Biochemist: What are the two molecules?

Structural biologist: The target is a helix-turn-helix domain protein from Neisseriales, and the binder is a nanobody, numbered sequentially rather than by an antibody scheme. Every structure and binding outcome here is computed, not measured.

Biochemist: Then here is the target sequence: MPKRNLLKLSPLPIEARFALEALGERITQARKERRLSQREVAEMLGISKTTYVSIEHGRDSAQIGHYARAVWLLDVPGTFLPVPEDDVLALEKGKP

And the starting nanobody: EVQLVESGGGLVQAGGSLRLSCVASGIIIEISPMAWYRQPPGNERDWVATILGGSTNYADSVKGRFTVSRDNAKNTLYLQMNSLEPEDTATYYCWDIRRNIWGQGTLVTVSS

In silico complex, binder last:
Amino acid sequence: MPKRNLLKLSPLPIEARFALEALGERITQARKERRLSQREVAEMLGISKTTYVSIEHGRDSAQIGHYARAVWLLDVPGTFLPVPEDDVLALEKGKP
Amino acid sequence: EVQLVESGGGLVQAGGSLRLSCVASGIIIEISPMAWYRQPPGNERDWVATILGGSTNYADSVKGRFTVSRDNAKNTLYLQMNSLEPEDTATYYCWDIRRNIWGQGTLVTVSS
């Protein structure tokens, strides 16, 4: 199997960096509303505290799946949708 | 309206067992991330256990002694507490994490 070459990517555009930082802050606020520590949420999610702290800082190195689980667990508004509306309607109607 | 009602608390001797129940209405326990917390007298609330999907997680202080389970037909969450010690004395709460809704609590007192 050939060795995977990591492409050298440009730094995140500022708008993308802001978006991740804003997401991290919304996750932080949802945790604080529930009076949970970072360690408690990390334990609930089955990840290290260090990994969870990276999510709250909006680091682009954190896995997207961890962000999705945090958003879901803490019911963070205006972010991820579990299923797009059109897909849900298609499934219930038996189709396209 | 979402409601969580805990029951099963009471007085028990050290080394004994209790099973707490949390009956839910307005939500589906099977698919809801749920937790048990406890508040010892005069102290802050402590996390006890979380059930999230098919996984359960426990605080170190209760591992091996406490078990979370649910009965989906009765829409009820359980906390089985074995080998109880006086330090387990607290009001126990169930919590719907996503909706941020708590039950009223049930008092457990463990006598030495």

How does it sit?

Structural biologist: Mostly against target helices. Its CDR1 and CDR2 loops meet target W72, L73 and M44, while CDR3 lies along target R34 and reaches D75. In the framework, Y37 hydrogen-bonds to target E40 and W47 rests on target E43. Each trial is compared with the template, the best design so far.

Biochemist: The first trial is T50W/I97F/R98L. What do those residues touch?

Structural biologist: T50 contacts target M44, and I97 target M44 and L73. R98 lies against target W72 and L73 and forms a salt bridge with D75. Both CDR3 residues hydrogen-bond through their backbones to target R34. The variant is a far poorer predicted binder, with no reliable placement. Crowding and the lost charge are both plausible causes.

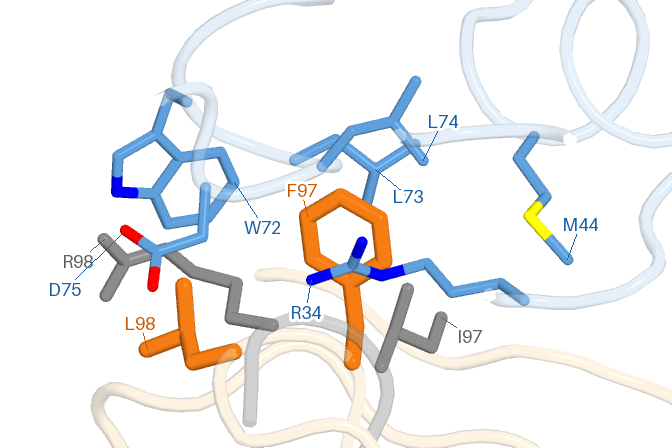
R98L and I97F near target R34, L73 and D75, with the variant overlaid on the earlier pose (old side chains gray, new orange, target blue). Only one of the repeated predictions is pictured each time, with dashes for its possible hydrogen bonds; the text counts only contacts that most of the models share.

Biochemist: What about G53M/T56L/W95Y?

Structural biologist: G53 and T56 in CDR2 have no stable contacts, while W95 in CDR3 leans on target R34 and L36. This set is predicted to improve binding and becomes the template. M53 reaches target W72, L56 stays free, Y95 only grazes target R34, and I31 now meets target V88. Methionine covering the tryptophan ring may help, though its effect isn't isolated.

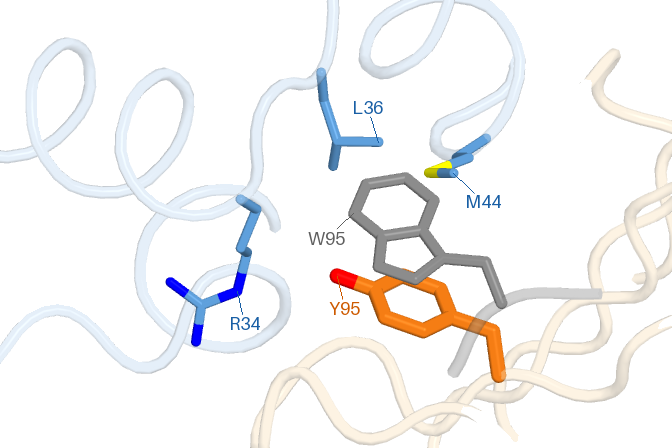
W95Y beside target R34, L36 and M44.

Biochemist: And I28T/E30R/N100G?

Structural biologist: In CDR1, I28 touches target L89 and E30 pairs with target K93. N100 in CDR3 rests on target R34. Together the replacements are predicted to impair binding severely, and no convincing pose emerges. Reversing the charge near the lysine could hurt, as could loosening CDR3 with glycine.

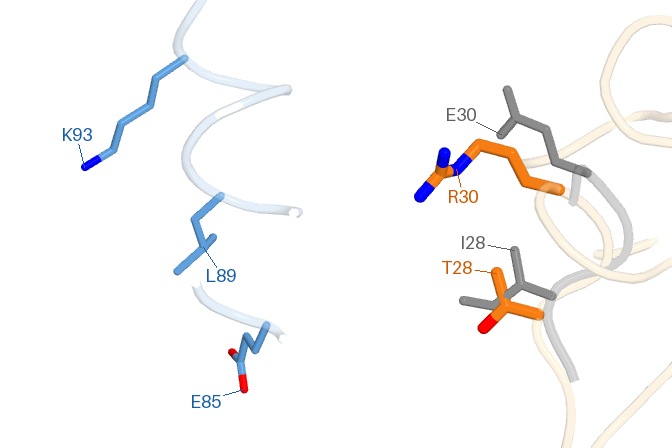
E30R and I28T with target E85, L89 and K93.

Biochemist: How does P33A/M34I/L52I fare?

Structural biologist: P33 sits against target W72 and L73, L52 against target L45 and W72, and the binder's M34 has no lasting contact. The result is a far better predicted binder and our new template. A33 keeps target W72, I52 trades target L45 for L73, and W47 gains target M44, while I34 remains out of contact. The reshaped side chains may fit this hydrophobic patch more closely.

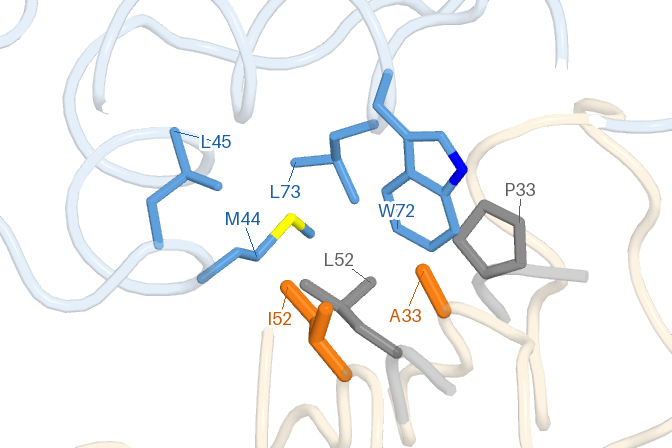
L52I and P33A with target M44, L45, W72 and L73.

Biochemist: Next comes I31V/T50L/G54E.

Structural biologist: I31 touches target V88, T50 target M44, and G54 nothing consistently. These are predicted to impair binding. V31 adds target E85 and L89, L50 keeps target M44, and E54 finds no partner. However, W47 and N57 lose their hold on target M44, and I52 leaves target L73. Those losses may outweigh the peripheral gains.

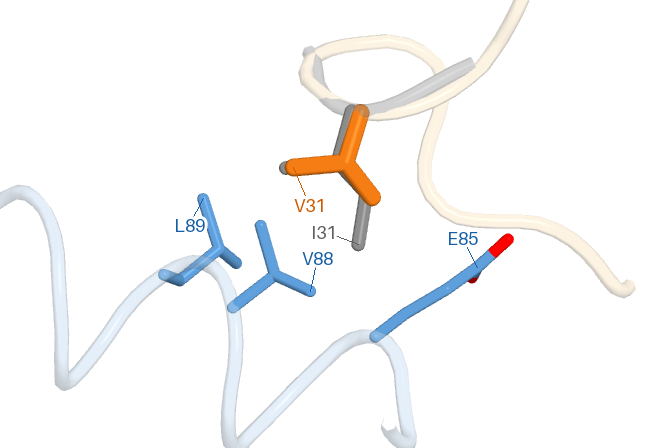
I31V near target E85, V88 and L89, with the old binder overlaid on the new pose.

Biochemist: What happens with I31V/S32P?

Structural biologist: I31 again starts on target V88, and S32 brushes target W72. This pair makes a poorer predicted binder. V31 loses its contact, and P32 still just brushes the ring. W47 leaves target M44, although I52 gains it and M53 meets target W72. With gains and losses mixed, the contacts offer no clear explanation.

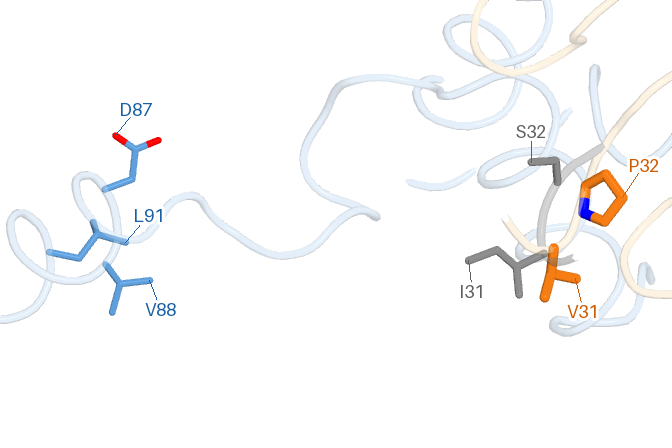
I31V and S32P with target D87, V88 and L91.

Biochemist: And I28Y/A33Y/I97V?

Structural biologist: I28 skims target L91, A33 touches target W72, and I97 lies on target M44 and L73. The combination is predicted to impair binding greatly. Y28 reaches target E85 and L89, Y33 spreads over target M44, W72 and L73, and V97 keeps isoleucine's partners. But T50 and N57 lose target M44, and I52 loses target L73. The tyrosine at 33 may be displacing CDR2.

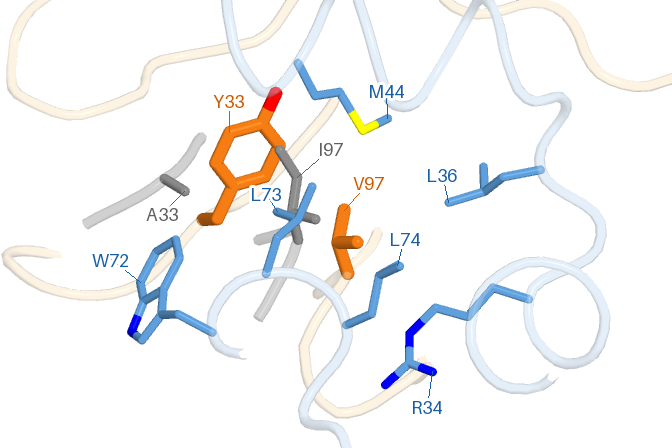
I97V and A33Y near target R34, M44, W72 and L73.

Biochemist: What of A33L/I97W/N100E?

Structural biologist: A33 contacts target W72, I97 target R34, M44 and L73, and N100 target R34. This is a much poorer predicted binder, lacking a credible pose. Two larger side chains probably overfill the patch, though the glutamate could also matter.

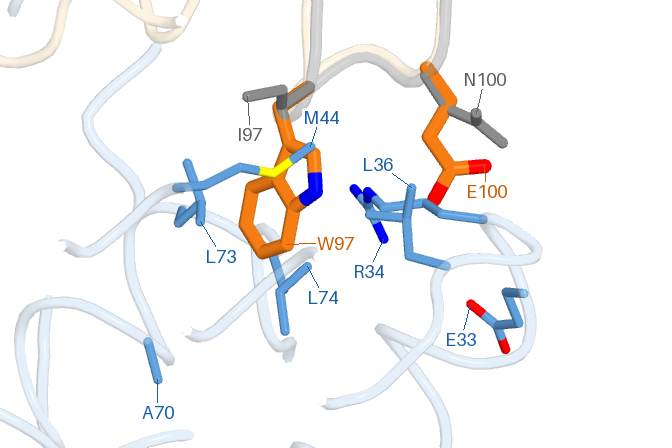
I97W and N100E near target E33, R34, M44 and L73, with the variant overlaid on the earlier pose.

Biochemist: Then A35L/T50M/R98I?

Structural biologist: A35 grazes target M44 and T50 rests on it. R98 hydrogen-bonds to target R34 and W72, pairs with D75, and touches L73 and P84. Binding is predicted to be heavily impaired, and the nanobody's position is unresolved. Isoleucine cannot form the salt bridge, and the other replacements may crowd target M44.

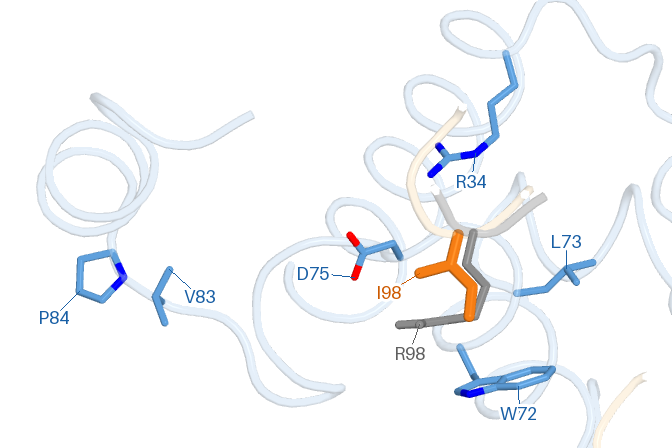
R98I with target R34, W72, L73 and D75.

Biochemist: How about A33L/A35N/Y95Q?

Structural biologist: A33 sits on target W72, while A35 and Y95 lightly touch target M44 and R34, respectively. The variant is a far poorer predicted binder, without a dependable pose. Bulk at 33 is again a suspect, as are polar amides beside a hydrophobic surface.

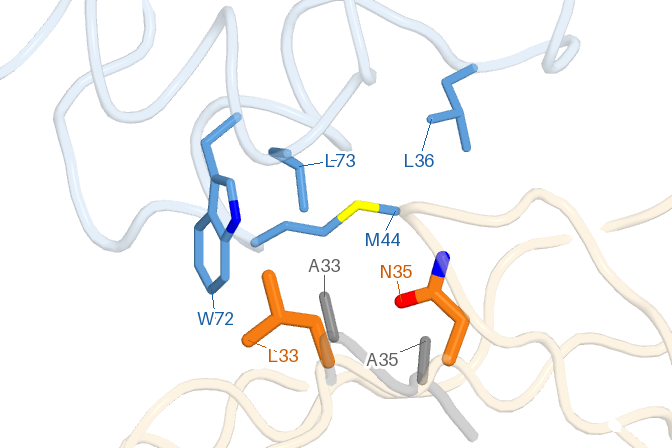
A33L and A35N with target L36, M44, W72 and L73.

Biochemist: What does I28T/I31V do?

Structural biologist: I28 skims target L91 and I31 contacts target V88. Predicted binding is essentially unchanged, so the template stays. T28 meets target L89, and V31 touches target E85, V88 and L89. This edge seems tolerant, which suggests these replacements were not the sole cause of the earlier setbacks.

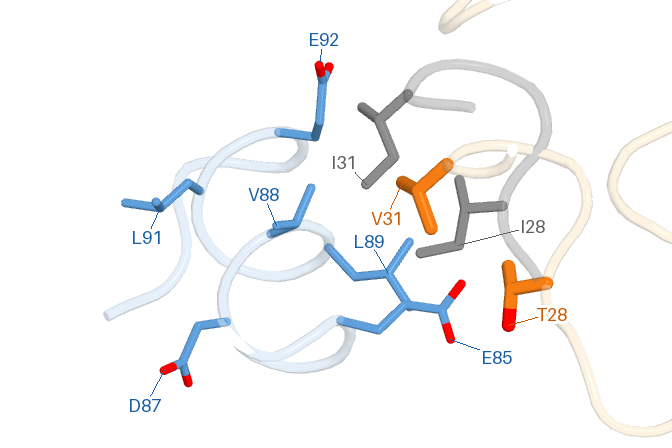
I31V and I28T near target E85, V88, L89 and L91.

Biochemist: And I52S/N100G?

Structural biologist: I52 covers target W72 and L73, and N100 lies against target R34. The pair is predicted to impair binding sharply, leaving no trustworthy pose. Serine offers little hydrophobic surface, but N100G also appeared in an earlier large setback, so either could be responsible.

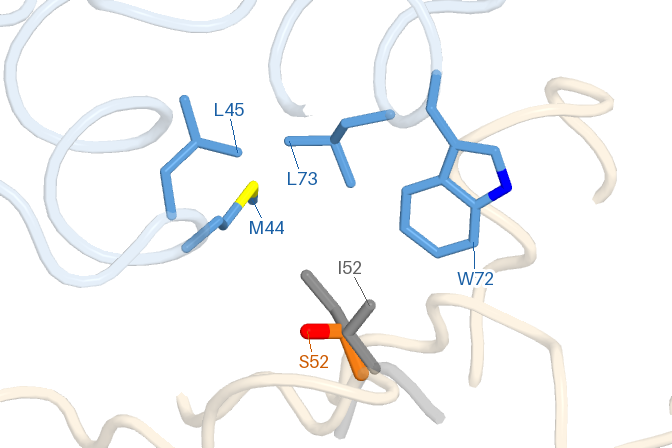
I52S with target M44, L45, W72 and L73.

Biochemist: What about I52L/Y95W/R98Q?

Structural biologist: I52 contacts target W72 and L73, Y95 grazes target R34, and R98 holds target R34, W72, L73, P84 and D75. We get a much poorer predicted binder. L52 and W95 resume their starting contacts. Q98 preserves the hydrogen bonds but loses the salt bridge, and W47 leaves target E43 and M44. The missing charge likely matters, although two replacements from improved templates are also undone.

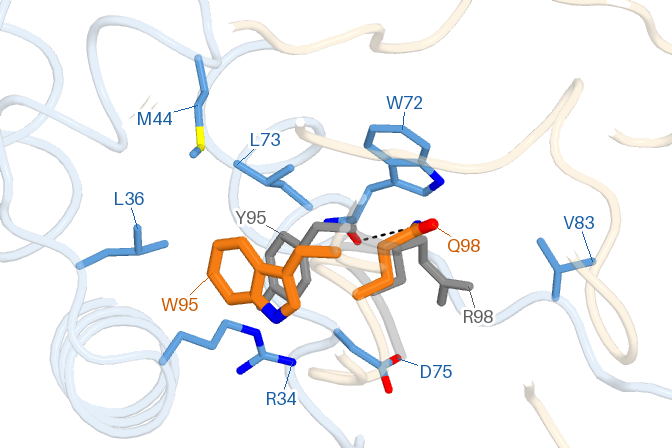
R98Q and Y95W near target R34, L36, W72 and D75.

Biochemist: And A35Y/N57R?

Structural biologist: A35 is just within reach of target M44, whose backbone accepts a hydrogen bond from N57. These replacements are predicted to impair binding substantially. Y35 takes over that bond and presses on the methionine, while R57 merely skims target E43 through G46. W47, T50 and I52 all lose contacts, so the tyrosine may be wedging the surfaces apart.

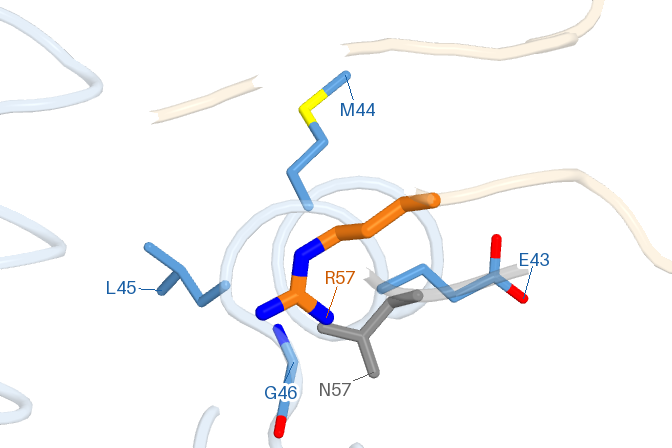
N57R beside target E43, M44, L45 and G46.

Biochemist: How does S32P/T50L turn out?

Structural biologist: S32 brushes target W72 and T50 contacts target M44. This is a better predicted binder and becomes the template. The pose shifts, with P32 settling on target W72 and L50 on target M44. Framework D46 forms a salt bridge with target R39, though close to the like-charged E40, and W47 hydrogen-bonds to target E43. W47 and N57 lose target M44, and I52 loses target L73. Those same losses accompanied I31V/T50L/G54E, so the new framework bonds may compensate here. Both replacements appeared in poorer variants, so context seems to matter.

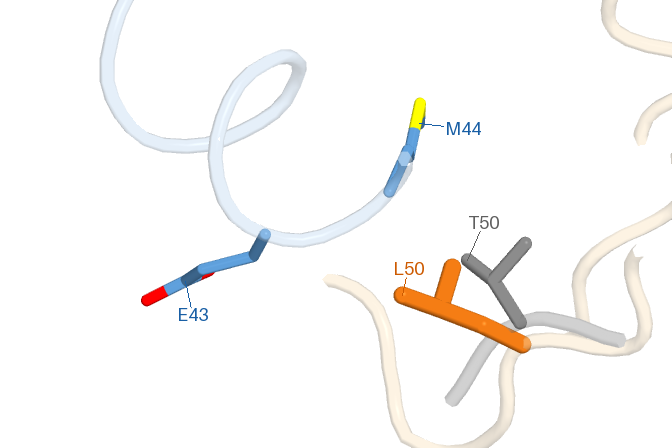
T50L with target E43 and M44.

Biochemist: And I29V/P32S?

Structural biologist: I29 has no regular partner, and P32 rests on target W72. Predicted binding stays about level, and the template is kept. Neither new residue holds a contact, while N100 gains a hydrogen bond to the backbone of target E33. Proline therefore looks dispensable, pointing to L50 for the previous gain, although I29V clouds the comparison.

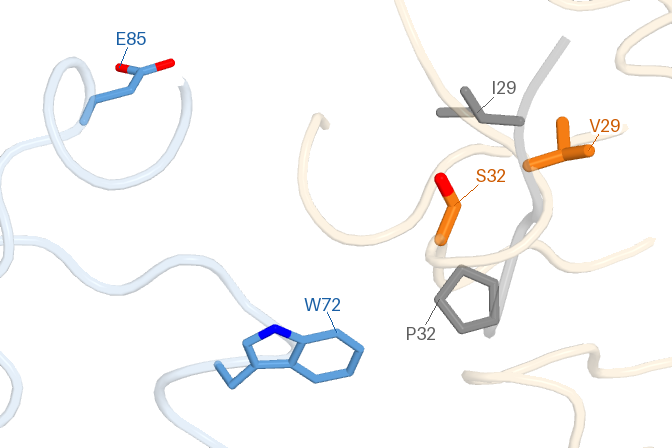
P32S and I29V with target W72 and E85.

Biochemist: Which design is best overall?

Structural biologist: The one carrying S32P/P33A/M34I/T50L/L52I/G53M/T56L/W95Y. It is a far better predicted binder than the start, with a confidently modelled interface.

Its sequence is: EVQLVESGGGLVQAGGSLRLSCVASGIIIEIPAIAWYRQPPGNERDWVALIIMGSLNYADSVKGRFTVSRDNAKNTLYLQMNSLEPEDTATYYCYDIRRNIWGQGTLVTVSS

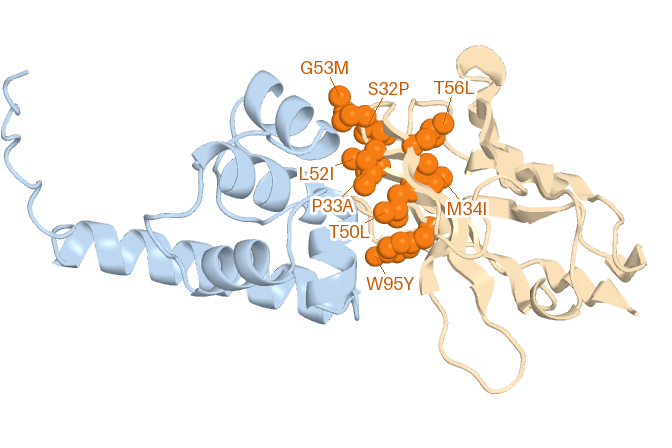
The final complex, with the target pale blue, the binder pale orange and side chains that differ from the start as orange spheres.

Biochemist: So what does this target want from a binder?

Structural biologist: The predictions favor closely fitted hydrophobic cover for target M44, W72 and L73: a small A33, with aliphatic L50, I52, M53 and I97. They favor arginine at 98, hydrogen-bonding to target R34 and W72 and pairing with D75, alongside N100 on target R34 and Y95 on target L36. Framework Y37, D46 and W47 supply polar partners for target E40, R39 and E43, respectively.

They disfavor variants with larger side chains at 33, 35 or 97, tryptophan or methionine at 50, serine at 52, an uncharged residue at 98, or glycine or glutamate at 100. These replacements all came in combinations, so individual blame is uncertain. Extra contacts around target V88 and L89 bring no clear predicted benefit, so the fit over the central patch comes first.